Designing a minibinder against a VOC domain-containing protein

The surface this binder covers is a patch of strands and neighboring loops on a VOC domain-containing protein, where acidic side chains lie among leucines, valines and prolines. The binder is a 66-residue minibinder that presents two helices to it.

Target: MIQVLTVTFDCADPYGLAEWWSRATGWPLVDSEPGDDAVQLDPPPDRPHQPPLLFLRVPEGKTAKNRVHLDVVPTDGRTRDEEVDRLIALGAKPYEDHRRPDGSGWMVLLDPEGNEFCVCRSPAERAAAEPAS

Starting design: NEEELEALIRLLKKMILALAKYIRRNGSDPSADSEAVEKAREMRVRVQQLYHKFRIELAELERRNQ

Co-folded model of the target and the binder:
């Protein structure tokens, strides 16, 4: 059996991308400086089981859609749509909108280096939408 | 104690980043010592596992002190 040790991003600017993901997640970025070739963003102490995000400088750019992506949910009382708006204001780009009128679905955003990720409904939103609830 | 555990965790993170940098610079270089790179990869995995373990222990210790 295996465990996910890290989620590793090959990127052009490890510090800049890690700083963006730090703002997106609320995970503190510590012991890192602009220009570092390797940066690790750690989950906060109340989420110690989530894998760290490791950012490594590489010379090659992204040339095609990623075949692996993160699914994220709001954790601080925001709805999915409020979180989508916040992430776009932080610099994410809209990519594909799969949201439906009944509130189901997800939104695909790009991070500042063009990596796809999906913003899904919070647990509270899913619970509120269940028929027998 | 919590202060000593925090200092250890910080040191382990510095080791992780140094190893990641070394592996990145040397892992695709055909002139690099392939045995040294493989030992560095093994070491990074072990240091990450210790780092994760001690972060869990710190979180548990902090919960007990609330």
């Amino acid at each position: 059996m295996i465990q996910v040790l890290t989620v590793t991003f090959d990127c052009a600017d490890p510090y800049g991308l890690a700083e963006w993901w730090s703002r997106a997640t609320g995970w503190p970025l510590v012991d890192s400086e602009p220009g570092d070739d390797a940066v690790q963003l750690d989950p906060p102490p109340d989420r110690p089981h989530q894998p760290p995000l490791l950012f490594l400088r590489v010379p090659e750019g992204k040339t095609a859609k990623n075949r692996v992506h993160l699914d994220v949910v709001p954790t601080d009382g925001r709805t999915r749509d409020e979180e989508v708006d916040r992430l776009i204001a932080l610099g994410a780009k809209p990519y594909e909108d799969h949201r439906r009128p009944d509130g189901s679905g997800w939104m695909v955003l790009l991070d500042p280096e063009g990596n796809e990720f999906c913003v899904c409904r919070s647990p509270a939103e899913r619970a509120a939408a269940e028929p027998a609830s | 104690n919590e202060e000593e555990l925090e200092a250890l965790i910080r040191l382990l993170k510095k080791m992780i980043l140094a190893l990641a940098k070394y592996i990145r610079r040397n892992g695709s270089d055909p002139s690099a010592d392939s045995e040294a790179v493989e030992k560095a990869r093994e070491m990074r995995v072990r240091v990450q596992q210790l780092y994760h373990k001690f972060r869990i222990e710190l979180a548990e210790l902090e919960r007990r002190n609330q």

Every structure and outcome here is computed, and nothing is measured. Edited positions always belong to the binder, and the residues they touch belong to the target.

Problem: A20, on the first helix, grazes A38 and L56. R55, on the second, lies against D42 and hydrogen-bonds to the P43 backbone. What follows from A to R at position 20 and R to G at position 55?

Solution: The variant ranks worse, with no reliable pose. Arginine may crowd position 20, while glycine removes a side chain and can loosen a helix.

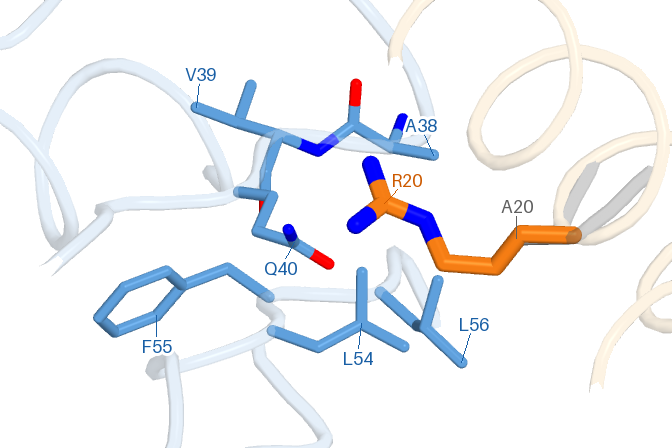
A to R at position 20, overlaid on the earlier pose near A38 and L56, with the old side chain gray, the new orange and target residues blue. Throughout, dashed lines are the polar contacts of just the one model drawn; the text goes by what most predictions agree on, which may be fewer bonds.

Problem: R25 pairs with D37, Q48 touches L5 and Q40, and Y51 and R55 meet D42. What about R to Q at position 25, Q to K at 48, Y to E at 51 and R to K at 55?

Solution: The calculation disfavors this variant and cannot place it confidently. Losing a salt bridge and putting an acid near D42 may both hurt.

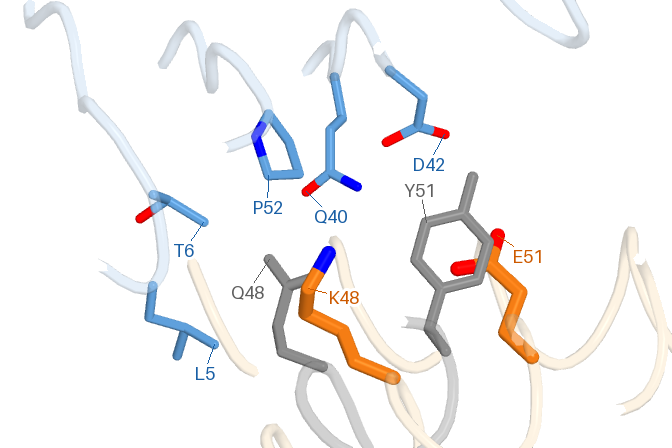
Q to K at position 48 and Y to E at 51, near Q40 and D42.

Problem: K13 holds Q40 and D42, R44 and Q48 hydrogen-bond to T6 and Q40 respectively, and I56 rests on P48 and H49. How do K to T at position 13, R to I at 44, Q to N at 48 and I to Y at 56 fare?

Solution: Computed binding goes down, and the pose is uncertain. The shorter side chains may not reach their polar partners.

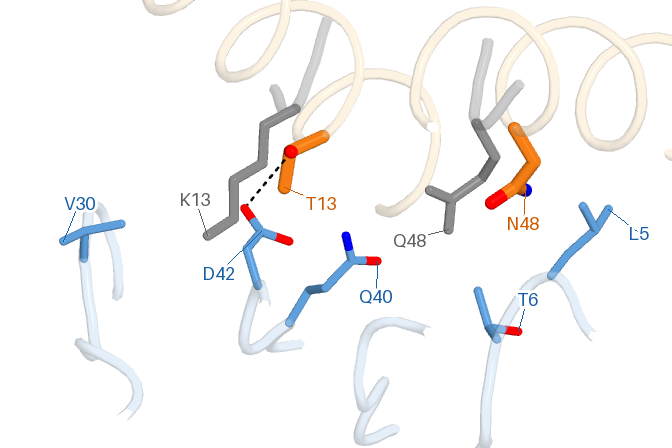
K to T at position 13 and Q to N at 48, near Q40 and D42.

Problem: R24 lies against V58, Q49 brushes L5, and A59 sits on P45. What comes of R to Q at position 24, Q to M at 49 and A to F at 59?

Solution: The variant ranks far better and becomes the best design so far. Q24 meets L56 and hydrogen-bonds to the R57 backbone, M49 packs against L5, and F59 covers D46 and P48. Binder K14 and K21 also gain contacts with D31 and D36. Added nonpolar burial probably helps, though the edits share the credit.

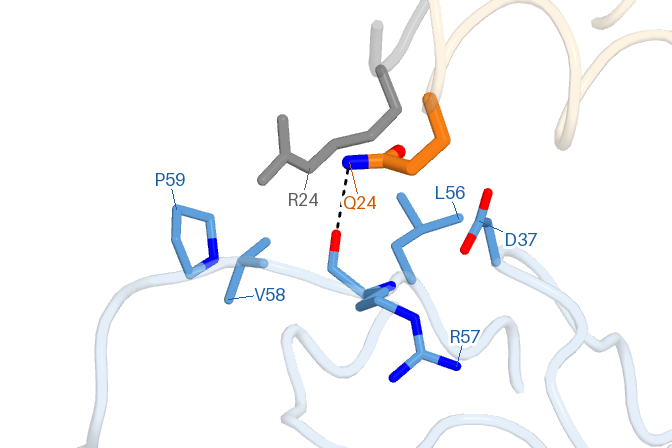
R to Q at position 24, near L56, R57 and V58.

Problem: K13 forms a salt bridge with D42, and K21 touches D36 and A38. What happens with K to E at position 13 and K to M at 21?

Solution: This is expected to be a much weaker binder, with no dependable pose. Both positive charges vanish from an acidic region, and glutamate probably repels D42.

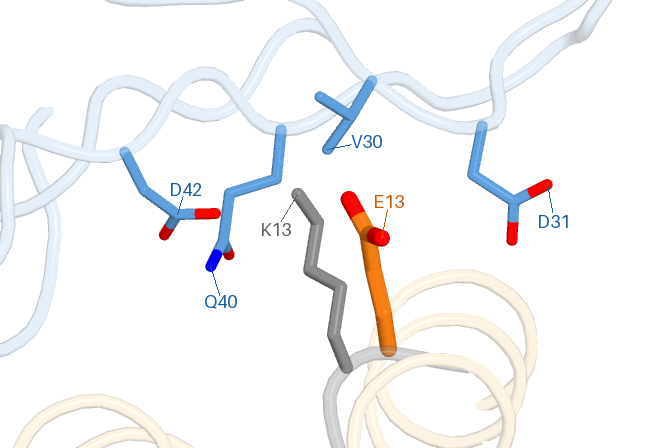
K to E at position 13, near D31, Q40 and D42.

Problem: The same lysines face D42 and D36, while Q48 touches L5 and T6 and hydrogen-bonds to Q40. What about K to P at position 13, K to I at 21 and Q to M at 48?

Solution: The variant scores far below the best design so far. I21 and M48 still pack, but P13 only grazes D42. Packing apparently cannot replace the lost polar bonds, and proline may distort the helix.

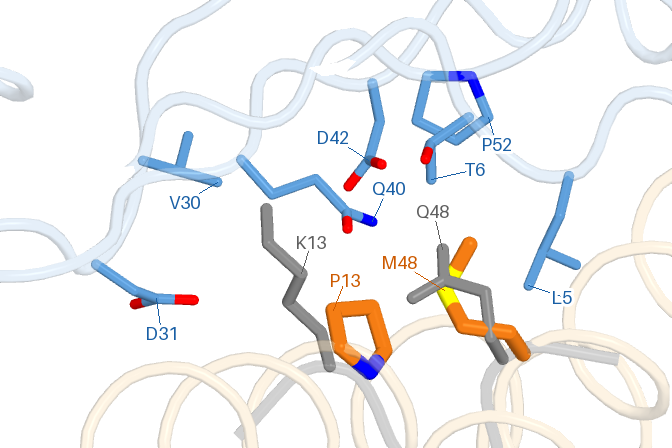
Q to M at position 48 and K to P at 13, near L5, Q40 and D42.

Problem: Y51 hydrogen-bonds to D42, and H52 bonds to Q3 and touches H49. How do Y to H at position 51 and H to F at 52 fare?

Solution: Computed binding goes up, and both edits are carried forward. H51 only skims Q40 and D42, F52 rests on Q3, and binder R55 shifts its backbone bonding from P43 and P44 toward P48. With hydrogen bonds lost at both edited positions, the contacts do not clearly explain the gain.

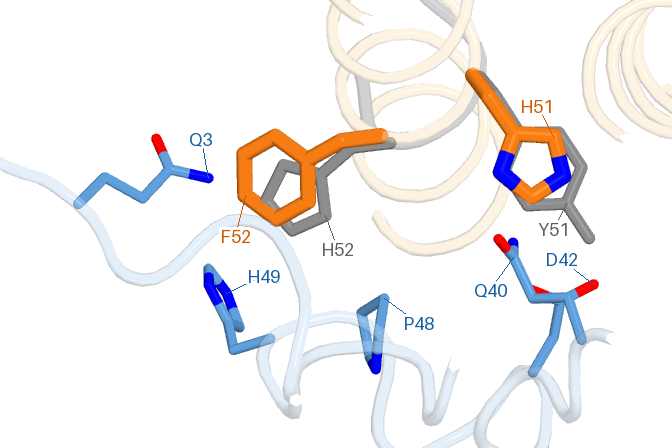
H to F at position 52 and Y to H at 51, near Q3 and D42.

Problem: R25 pairs with D37, F52 lies on Q3, and R55 bonds to the backbone of P48 and Q50. What follows from R to Y at position 25, F to N at 52 and R to Y at 55?

Solution: The variant is strongly disfavored by the calculation, and its placement is unresolved. Tyrosine probably cannot reproduce arginine's salt bridge or its backbone bonding.

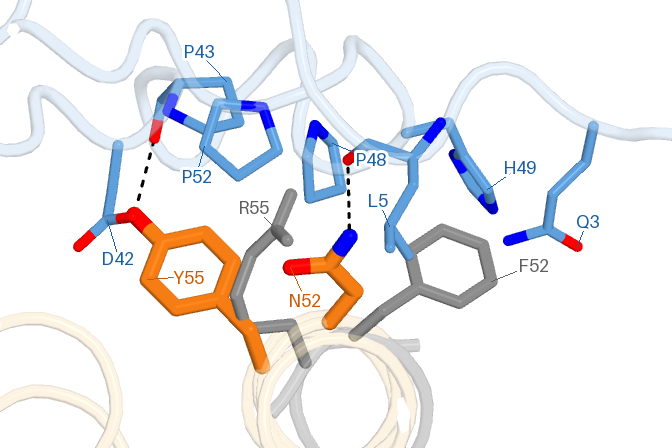
R to Y at position 55 and F to N at 52, near Q3, P43 and P48.

Problem: R44 grazes L54, H51 skims Q40 and D42, and F59 covers D46 and P48. What about R to F at position 44, H to S at 51 and F to I at 59?

Solution: It ranks far worse. F44 packs against L54, but S51 has no lasting contact, I59 trades D46 for P45, and binder K14 loses its salt bridge with D31. The smaller side chains may let the binder shift.

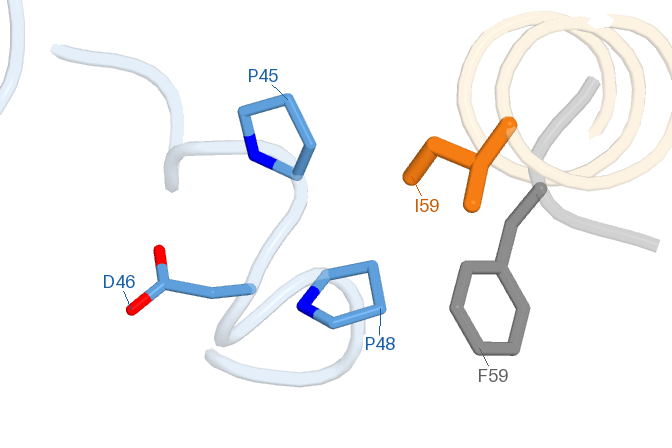
F to I at position 59, near P45, D46 and P48.

Problem: F52 rests on Q3, and R55 engages P43, P48 and Q50. What comes of F to K at position 52 and R to Y at 55?

Solution: Computed binding falls sharply. K52 makes only glancing contacts, Y55 moves to D42 and P43, and binder K14 again loses D31. Releasing the loop around P48 may contribute.

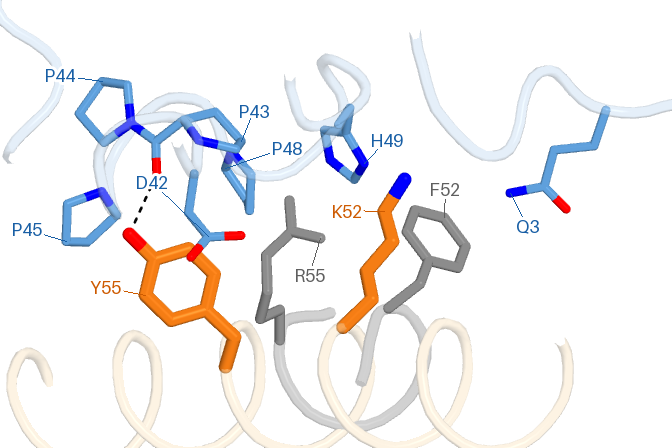
R to Y at position 55 and F to K at 52, near Q3, D42, P43 and P48.

Problem: K21 pairs with D36, and F59 covers D46 and P48. How do K to R at position 21 and F to Y at 59 fare?

Solution: The variant ranks about the same, and neither edit is kept. R21 adds hydrogen bonds to the backbone of D31 and A38, and Y59 preserves the ring's contacts. Extra bonds do not guarantee a predicted gain.

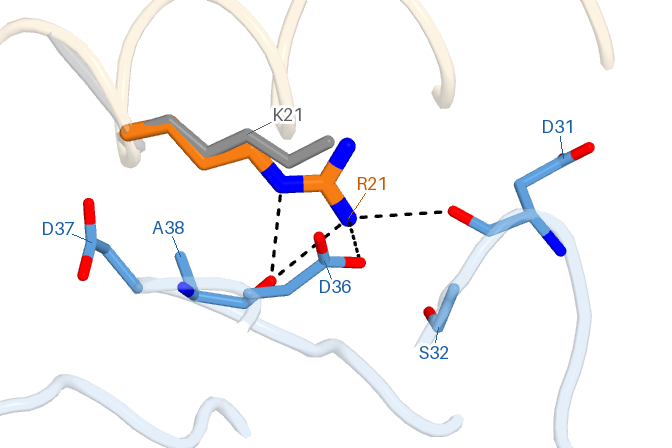
K to R at position 21, near D31, D36 and A38.

Problem: K13 holds Q40 and D42, K21 pairs with D36, S34 has no steady partner, and V45 brushes L5. What about K to R at positions 13 and 21, S to K at 34 and V to I at 45?

Solution: This is expected to be a stronger binder, and all these edits stay. R13 bridges D31 and D42 and bonds to the backbone of V30 and Q40. R21 again reaches the backbone, I45 packs against L5, and K34 stays clear. Arginine's broad charged tip plausibly suits these acids, though no edit is isolated.

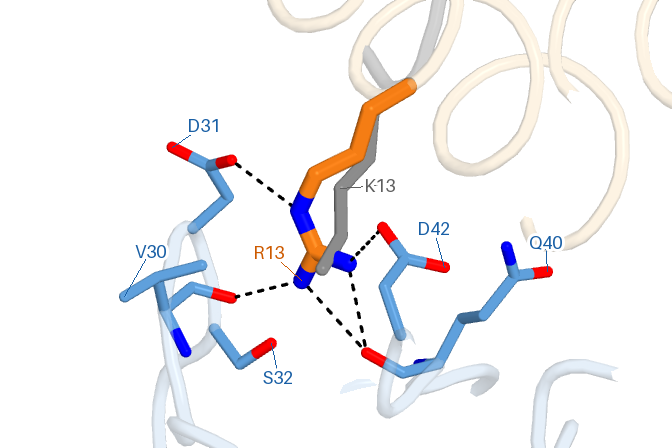
K to R at position 13, near V30, D31, Q40 and D42.

Problem: I45 lies on L5, H51 skims Q40 and D42, and F59 covers D46 and P48. What happens with I to H at position 45, H to T at 51 and F to W at 59?

Solution: It scores far below the best design so far. W59 retains its partners, but H45 hardly reaches L5, T51 loses touch, and binder R55 drops its bond to P48. Polar histidine may suit leucine poorly.

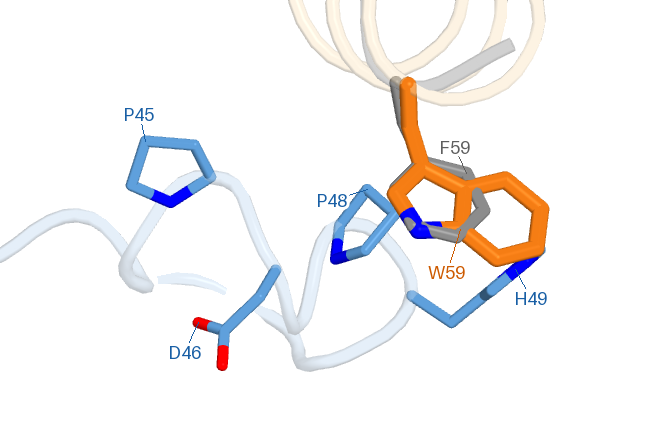
F to W at position 59, near D46 and P48.

Problem: R44 grazes L54, R55 holds P43 and P48, and F59 lies on D46 and P48. What follows from R to I at position 44, R to V at 55 and F to E at 59?

Solution: The variant ranks far worse, without a trustworthy pose. Valine's side chain cannot hydrogen-bond, and glutamate may repel D46.

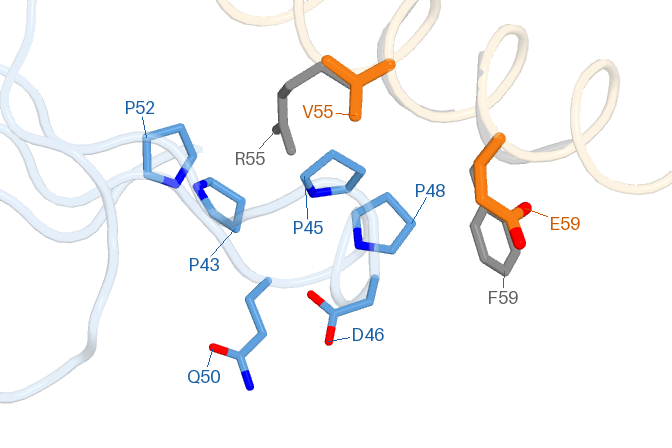
R to V at position 55 and F to E at 59, near P43, D46 and P48.

Problem: R13 spans D31 and D42, and F59 covers D46 and P48. How do R to G at position 13 and F to L at 59 fare?

Solution: Computed binding goes down. G13 has no stable contact, and L59 keeps only P48. The missing salt bridges and ring are the likely costs.

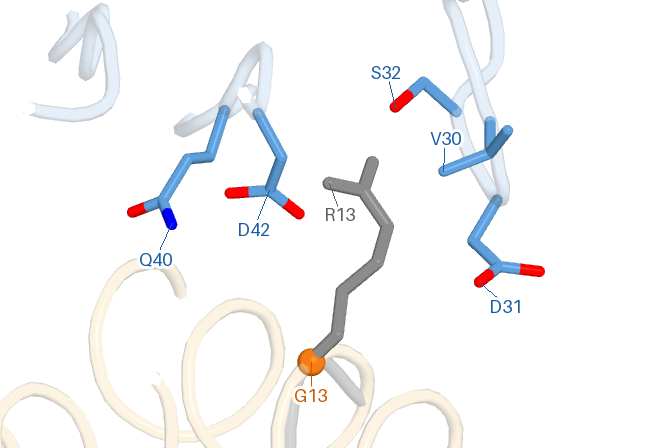
R to G at position 13, near D31, Q40 and D42.

Problem: R21 pairs with D36, I45 and Q48 touch L5, and Q48 and R55 hydrogen-bond to Q40 and P48 respectively. What about R to I at position 21, I to F at 45, Q to K at 48 and R to Y at 55?

Solution: The calculation strongly disfavors it and finds no convincing pose. Isoleucine cannot pair with D36, and phenylalanine may crowd L5.

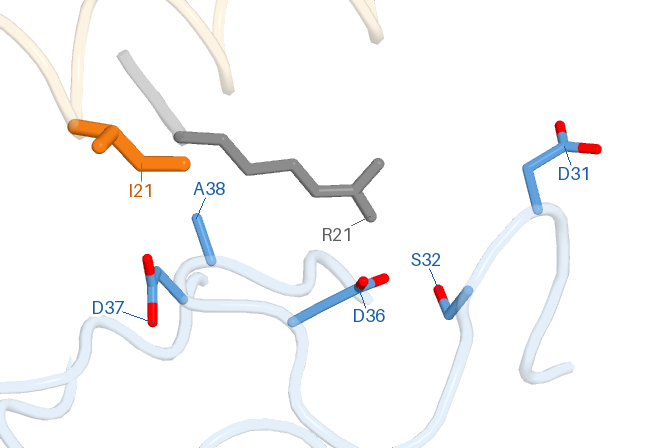
R to I at position 21, near D31, D36 and A38.

The best design overall is the variant that introduces R13, R21, K34 and I45, on top of Q24, M49, H51, F52 and F59. It ranks far better than the start, with a confidently predicted interface.

Final design: NEEELEALIRLLRKMILALARYIQRNGSDPSADKEAVEKAREMRIRVQMLHFKFRIELFELERRNQ

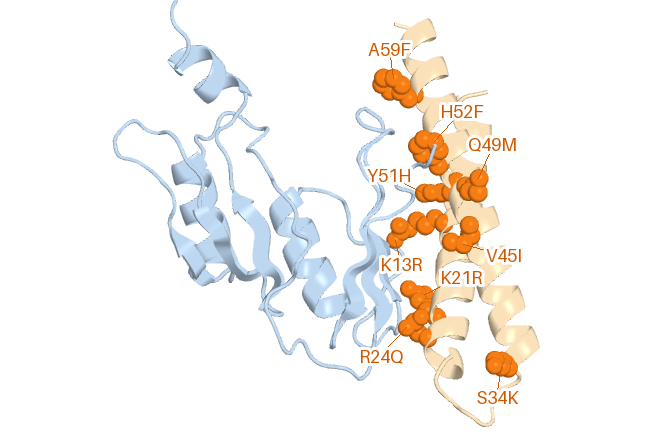
The final complex, with the target pale blue, the binder pale orange and side chains changed from the start as orange spheres.

On the first helix, the predictions favor positive side chains at binder positions 13, 14, 21 and 25, facing the target's D31, D36, D37 and D42. Between them, L17 rests on V39 and Q40, and Q24 reaches the R57 backbone.

On the second helix, they favor nonpolar I45 and M49 against the target's L5, with Q48 bonding to Q40. F52 covers Q3, while R55, I56 and a phenylalanine or perhaps tyrosine at position 59 hold the loop around P48.

The predictions disfavor variants that remove the positive charge at position 13 or 21, replace Q48 or R55, or put acids beside the target's aspartates. Because edits always come in groups, these preferences are inferences rather than separately tested effects.